Researcher: The target is a Bet v I/Major latex protein domain-containing protein from Cuscuta epithymum: MGVSAYTDVAKSPIAAHRLFQAFYVDSHNLFPKVLPQVFSKIDLIPGQGGAPTIKLIQYRDGDQVKCMKNEITELDANKLVCKNRIVEGNMIGDEIETICYDVKFEANSGGGCTCTTKIEYHTKGDFVINEEEMKKAEEKSKGIFEAVQAYLTAHPDLYA

The starting design is a 64-residue minibinder: MSREEEDDMLQRLNKRIIKAIEKFGVKNEEELEKLVKEELKDVEGVTENEFRFLSAVLKVYLLF

In silico complex, binder last:
């Protein structure tokens, strides 16, 4: 069993609370609206959100639609912190047990925010994460961030 | 235009452009931007921010 840990830092001109709402509070409504050809459906169990909550995410993978389960284990809209993990589907299987995310948004003094994401791949046996698959996952995450950021820029009243 | 009406318009444009991507192919980001501009050239009321949003969404579509 092993843990590979990584940190991603992203900056945005969008206010921290707006991004936090978009990504971690309202994403089950927002993502199918903003990216309907990528995310066809996101359901909450239980359906009210918060923590603990499981997001059932239906997403496009080439010509197929696949499903994954993302469990939210901590959600604090005052501290702008979310802890969540992928527990089923996506990369989860015989080699990867779970992928854990520890996310924090911090407002920048001049405006906008900084989002810091700590990522842990929890692996089974002596499996080593494929760097190419990690780069693909990073590109997808960056693309989603940019699309949501562009949407919020175009709609300044949303989550204001 | 209301946000719901704008969202409906943007979704219809998104679907139209995806069909064009599937029909003609797109190899890179430059070709995607050219295709988006061509598909939107006769569409009134698309702001620069909305163009950037559509482009960003379609880039994500290509990644998945």

How does it sit?

Modeller: All the structures and binding outcomes here are computed, not measured. The binder's third helix lays Phe53, Ala56, Val57 and Val60 against a mostly nonpolar target surface that includes Val34, Leu35, Val38, Ile144, Ala147 and Tyr151. Beyond them, Tyr61 meets target Gln37 and Arg60, and the terminal Phe64 rests against target Val38, Tyr59, Lys140 and Ile144. The first helix adds polar contacts around target Tyr151, His155 and Asp157.

Researcher: With that as the parent, do the binder swaps D7V and I18Q reduce affinity?

Modeller: Yes, predicted affinity drops. Valine cannot make Asp7's hydrogen bond to target Tyr151, and Tyr61 loses one to target Arg60. New bonds from Gln18 to target Gln37 and from Gln11 to the target backbone apparently don't compensate.

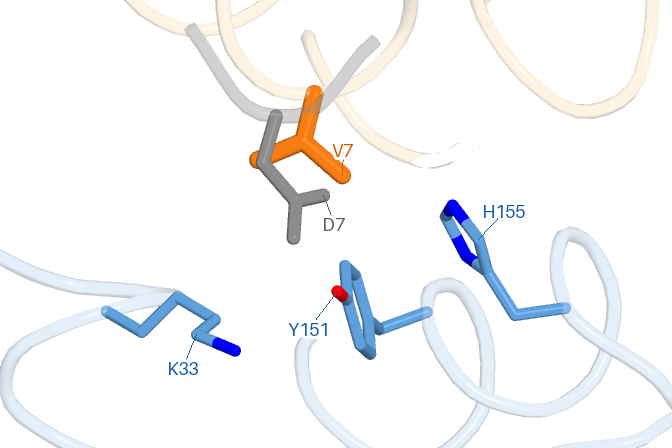
D7V beside target Lys33, Tyr151 and His155, with the old side chain gray, the new one orange and target residues blue. In every panel, a dashed line is a polar contact in that particular model; the text goes by what most predictions agree on, which may be fewer bonds.

Researcher: Are F53V, V60F and Y61R tolerated?

Modeller: No, predicted affinity falls sharply, and the mutant has no reliable placement on the target. Phenylalanine may crowd Val60's spot among target Leu35, Val38, Gly143 and Ile144, and Arg61 may repel target Arg60, but neither is tested alone.

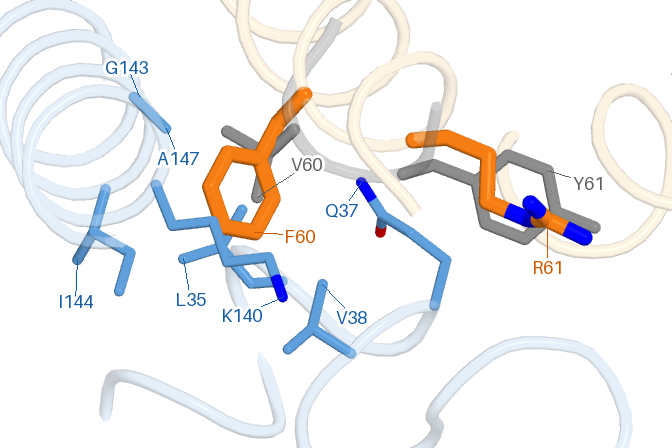
V60F and Y61R near target Leu35, Gln37, Val38 and Ile144.

Researcher: Would D7Q, A56L and Y61S compromise the hold?

Modeller: Likely so, and severely. Leu56 adds contact with target Glu146, but Gln7 drops the bond to target Tyr151, and little Ser61 loses tyrosine's packing and bonds with target Arg60. Phe64 also leaves target Tyr59, suggesting the binder's tail loosens.

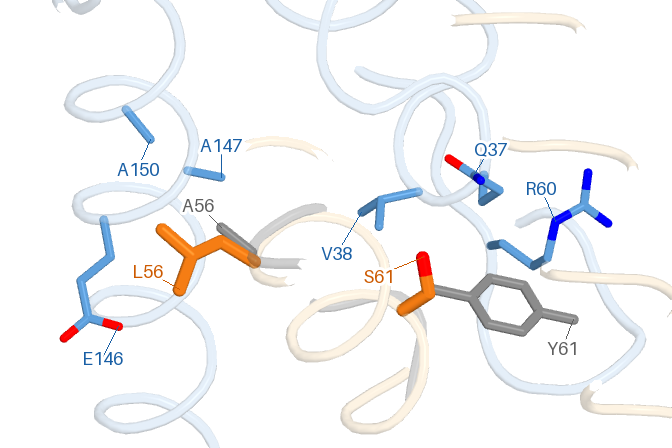
Y61S and A56L with target Gln37, Arg60, Glu146 and Ala147.

Researcher: Would K15R with Y61V bind any differently?

Modeller: Yes, more weakly in the prediction. Position 15 hardly reaches the target with either residue. Val61 still touches target Gln37 but lets go of target Arg60, and Phe64 again leaves target Tyr59. Losing the tyrosine is the likelier cause.

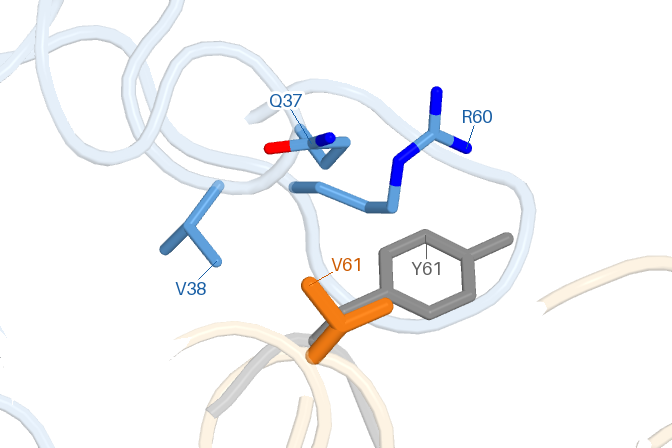
Y61V beside target Gln37, Val38 and Arg60.

Researcher: What's the likely effect of K15E with F53V?

Modeller: A predicted gain in binding, so this mutant becomes the parent. Val53 keeps the ring's contacts with target Ala150 and Tyr151, while Val57 takes over contact with target Val34. The smaller side chain may let the helix settle better. Glu15, like the lysine, only grazes target Gln37.

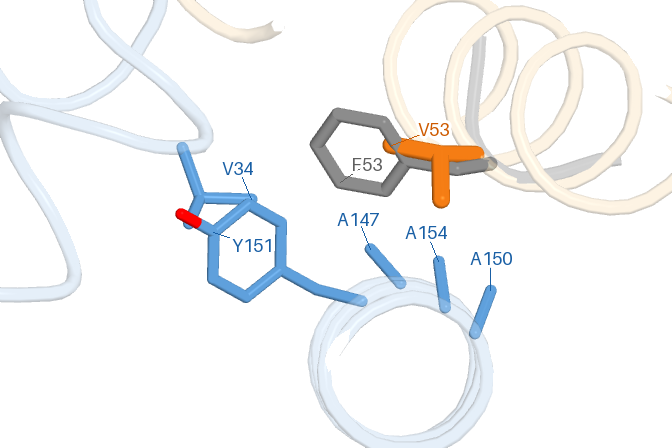
F53V among target Val34, Ala150 and Tyr151.

Researcher: Do Q11R, N49D and V53Y reduce affinity?

Modeller: Yes, it is predicted to fall. Tyr53 bonds to the backbone of target Val34, but Val57 loses that residue, as though the ring displaced it. Arg11 gives up Gln11's contact with target Pro36, and Glu6 its bond to target His155. Asp49 stays against target Ala154.

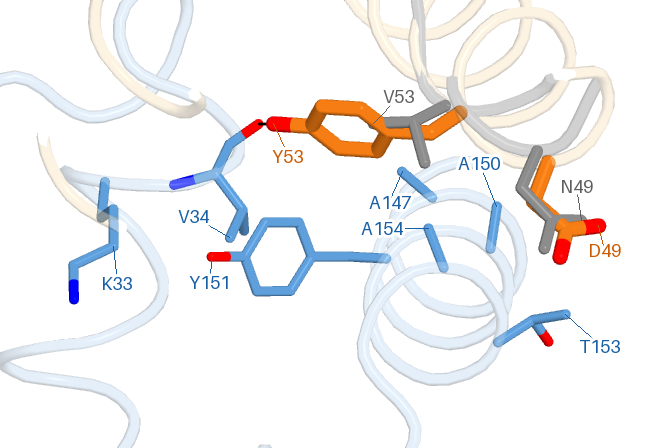
V53Y and N49D near target Val34, Tyr151 and Ala154.

Researcher: Are E6N and Y61D tolerated?

Modeller: No, much of the predicted affinity is lost. Asp61 forms a salt bridge with target Arg60, but the ring's packing is gone. The shorter Asn6 misses target His155, and Asp7 and Gln11 lose contacts too. Pairing the charges evidently isn't enough.

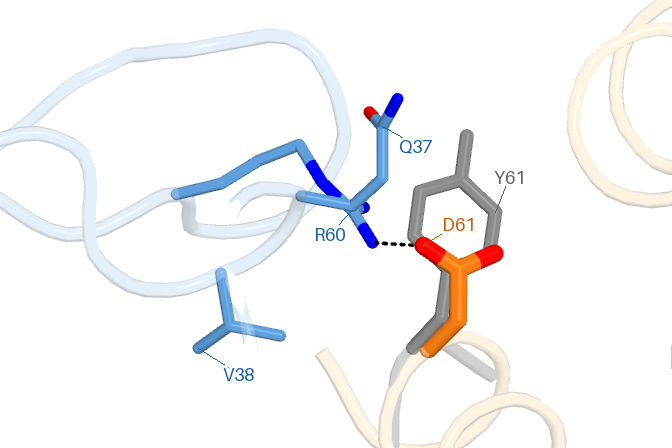
Y61D beside target Gln37, Val38 and Arg60.

Researcher: Would N14Q, I18V and F24Y compromise the hold?

Modeller: Unlikely; it is predicted to tighten, and all three carry into the new parent. Asn14 only brushed target Gln37, whereas the longer Gln14 bonds to the backbone of target Val34 and lies against target Pro36. Asp7 gains a salt bridge to target Lys33, and Gln11 a bond to that residue's backbone. Val18 keeps touching target Gln37, and position 24 stays off the interface. Better anchoring of the first helix is plausible, though no swap is isolated.

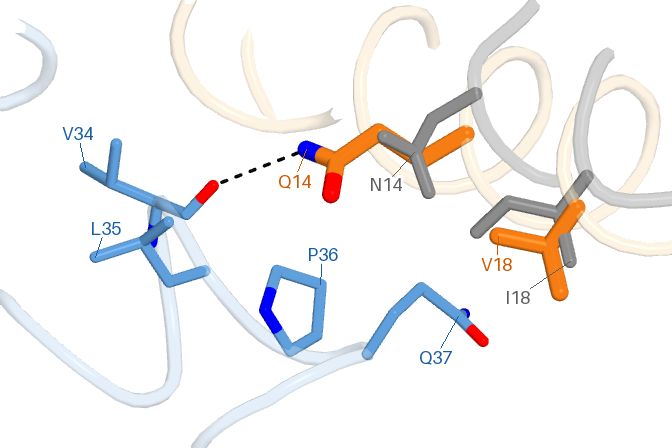
N14Q and I18V along target Val34, Leu35, Pro36 and Gln37.

Researcher: Would Q11N, I17L and N49D bind any differently?

Modeller: Essentially no differently in the prediction, so the parent stays. The shorter Asn11 loses the bond to target Lys33 and most contact with target Pro36, which seem dispensable. Position 17 is off the interface, and Asp49 still meets target Ala154.

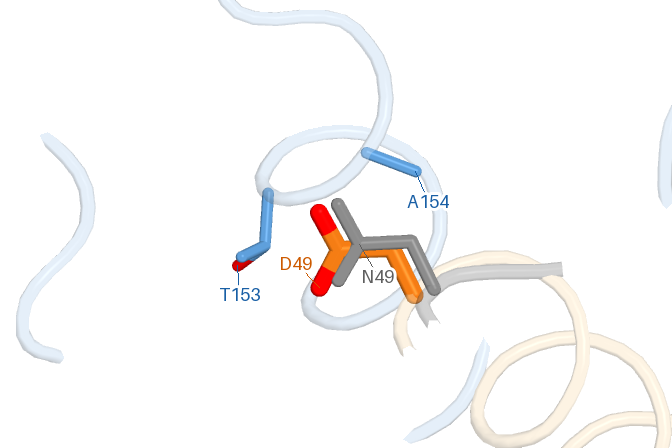
N49D beside target Thr153 and Ala154.

Researcher: What's the likely effect of S2T, Q11E and N49P?

Modeller: Likely no real change in binding. Glu11 also gives up the bond to target Lys33, and position 2 makes no lasting contact. Proline touches target Ala154 as asparagine does, so that contact seems to need no polar group.

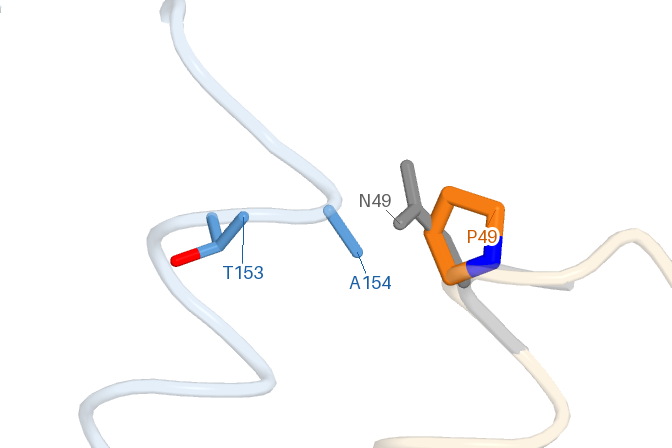
N49P beside target Thr153 and Ala154.

Researcher: Do R3A and A20L reduce affinity?

Modeller: No, predicted affinity stays about level. Alanine removes Arg3's salt bridge to target Asp157 and its contact with target His155, while position 20 remains off the interface. Salt bridges at an edge often add little because water competes for them.

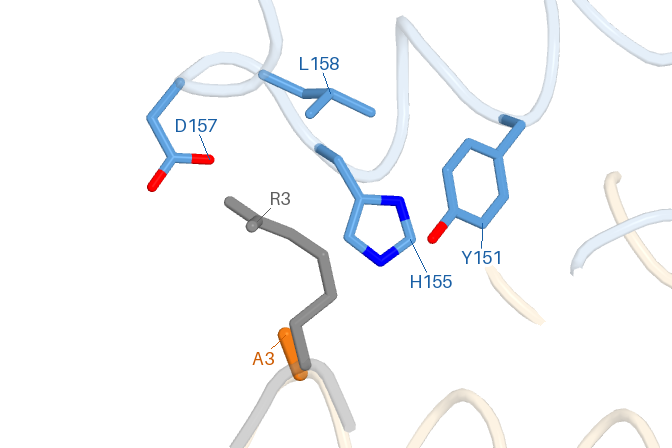
R3A near target His155 and Asp157.

Researcher: Are R3A, E6I and E15K tolerated?

Modeller: Yes, with predicted affinity about unchanged. The salt bridge to target Asp157 and Glu6's bond to target His155 both go, so this edge appears to contribute little. Lys15 just skims target Gln37, as the glutamate does.

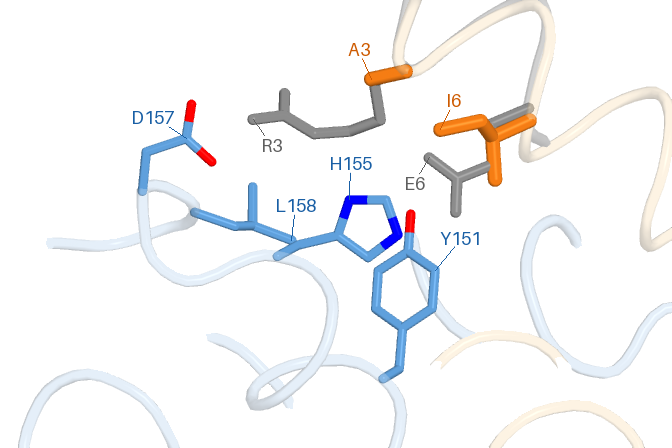
R3A and E6I near target Tyr151, His155 and Asp157.

Researcher: Would R3A with R52N compromise the hold?

Modeller: Unlikely; the modelled hold stays much the same. Arg3's contacts again seem expendable, and position 52 only brushes target Ala150 with either side chain.

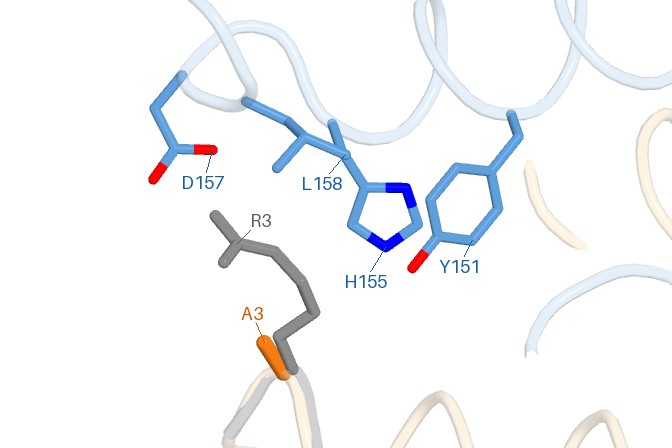
R3A with target Tyr151, His155, Asp157 and Leu158.

Researcher: Would Q14Y, V57I and L63V bind any differently?

Modeller: Yes, binding is predicted to weaken. Tyr14 spreads over target Leu35, Pro36 and Gln37 but loses the backbone bond to target Val34, and Ile57 loses its contact with Val34 too. Val63 keeps leucine's contacts with target Glu139 and Lys140. Extra packing by Tyr61 and Phe64 apparently doesn't offset the losses.

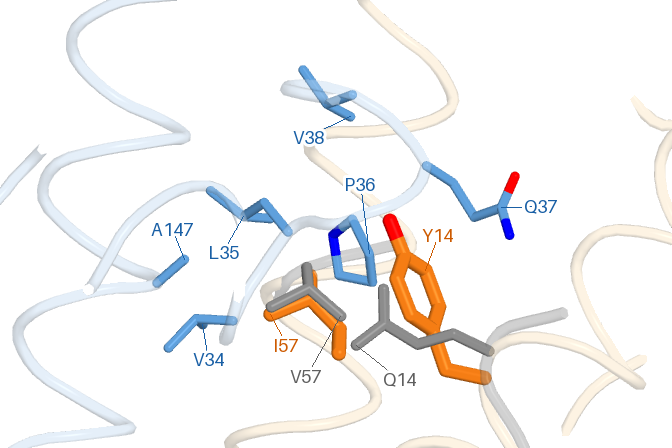
Q14Y and V57I near target Val34, Leu35, Pro36 and Gln37.

Researcher: What's the likely effect of D7R, L63D and F64I?

Modeller: A large predicted loss in binding. Arg7 puts a positive charge near target Lys33, losing that salt bridge and the bond to target Tyr151. Ile64 keeps none of the ring's contacts, and Tyr61's bonds to target Arg60 vanish. Asp63 pairs with target Lys140, but both helices have probably lost their footing.

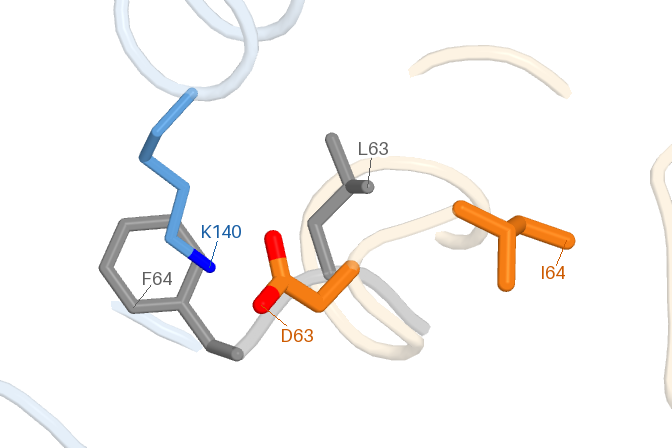
F64I and L63D near target Lys140, with the old binder laid onto the new pose.

Researcher: Do V53W, Y61A and F64Q reduce affinity?

Modeller: Yes, drastically in the prediction, which finds no dependable bound arrangement. Both aromatic side chains in the tail are gone, and tryptophan may be too bulky against target Ala150 and Tyr151. Their shares can't be separated.

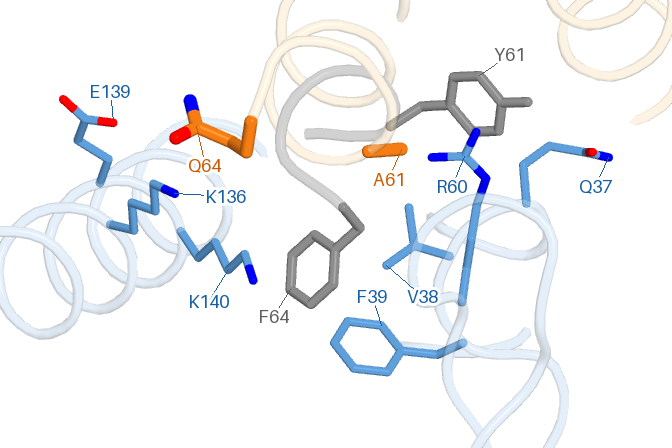
F64Q and Y61A near target Val38, Arg60 and Lys140, with the mutant laid onto the parent's pose.

Researcher: Are V36M and N49D tolerated?

Modeller: Yes, with little change in predicted affinity. Binder position 36, in the second helix, stays clear of the target. Asp49 again keeps the contact with target Ala154, so its charge seems unimportant.

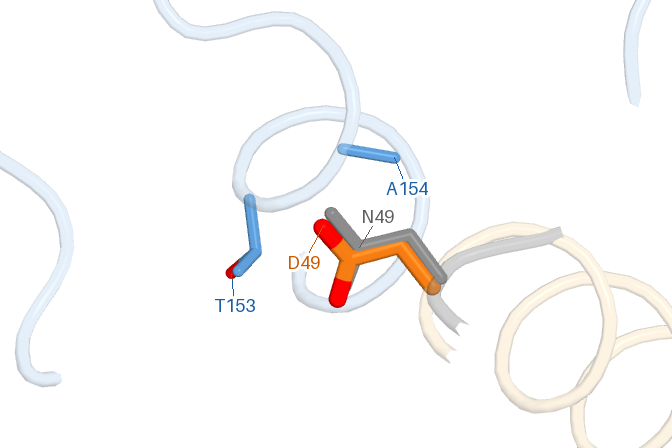
N49D next to target Thr153 and Ala154.

Researcher: Would A56L, V60I and Y61S compromise the hold?

Modeller: Yes, the predicted hold is far weaker. Leu56 loses target Ala147, and Ile60 loses target Leu35, Val38 and Ile144, as if the added bulk lifted the helix. Ser61 gives up the bonds to target Arg60, and Gln11 and Gln14 lose theirs to the target backbone.

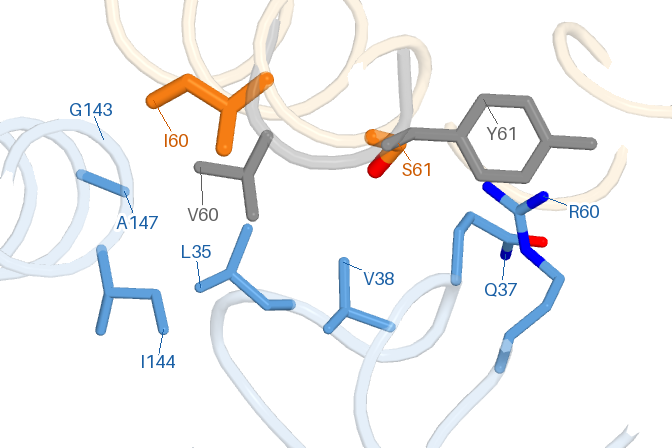
V60I and Y61S near target Leu35, Val38, Arg60 and Ile144.

Researcher: Would E15K with R52N bind any differently?

Modeller: Not appreciably, by the prediction. Before and after, position 15 only grazes target Gln37, and position 52 target Ala150. Since restoring Lys15 costs little here, F53V probably explains the gain it shared with K15E.

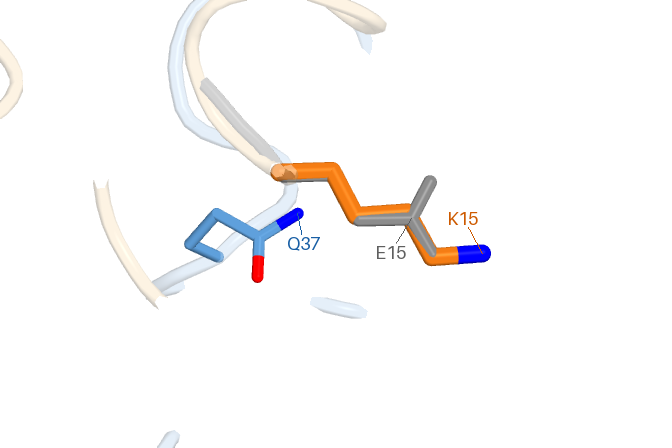
E15K beside target Gln37.

Researcher: Which design comes out best?

Modeller: The parent carrying N14Q, K15E, I18V, F24Y and F53V, predicted with a confident interface to bind far better than the start: MSREEEDDMLQRLQERIVKAIEKYGVKNEEELEKLVKEELKDVEGVTENEFRVLSAVLKVYLLF

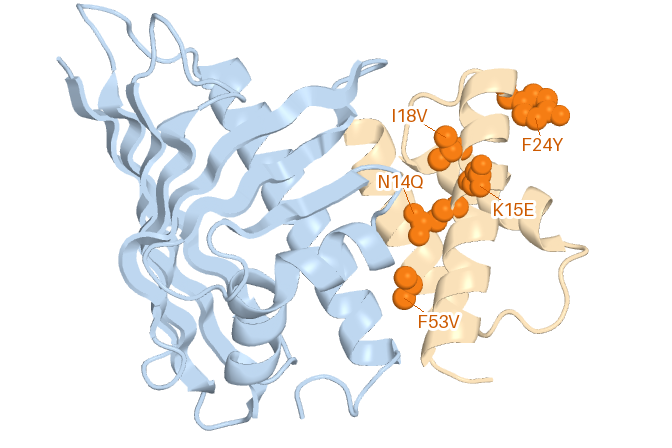
The final complex, with the target pale blue, the binder pale orange and side chains that differ from the start as orange spheres.

Researcher: So what does this target want from a binder?

Modeller: The predictions favor small nonpolar side chains along the third helix, Val53, Ala56, Val57 and Val60, followed by the aromatic Tyr61 and Phe64 around target Gln37, Val38, Tyr59 and Arg60. On the first helix they favor Asp7 pairing with target Lys33 and Tyr151, and Gln14 reaching the backbone of target Val34. Binder positions 3, 6, 11, 15, 49 and 52 look more forgiving.

They argue against adding bulk to that nonpolar face, replacing Asp7 or Gln14, or trading either tail ring for a smaller or charged side chain. Every mutant lacking Tyr61 is predicted to bind more weakly, although all the swaps come in groups, so each residue's role remains an inference.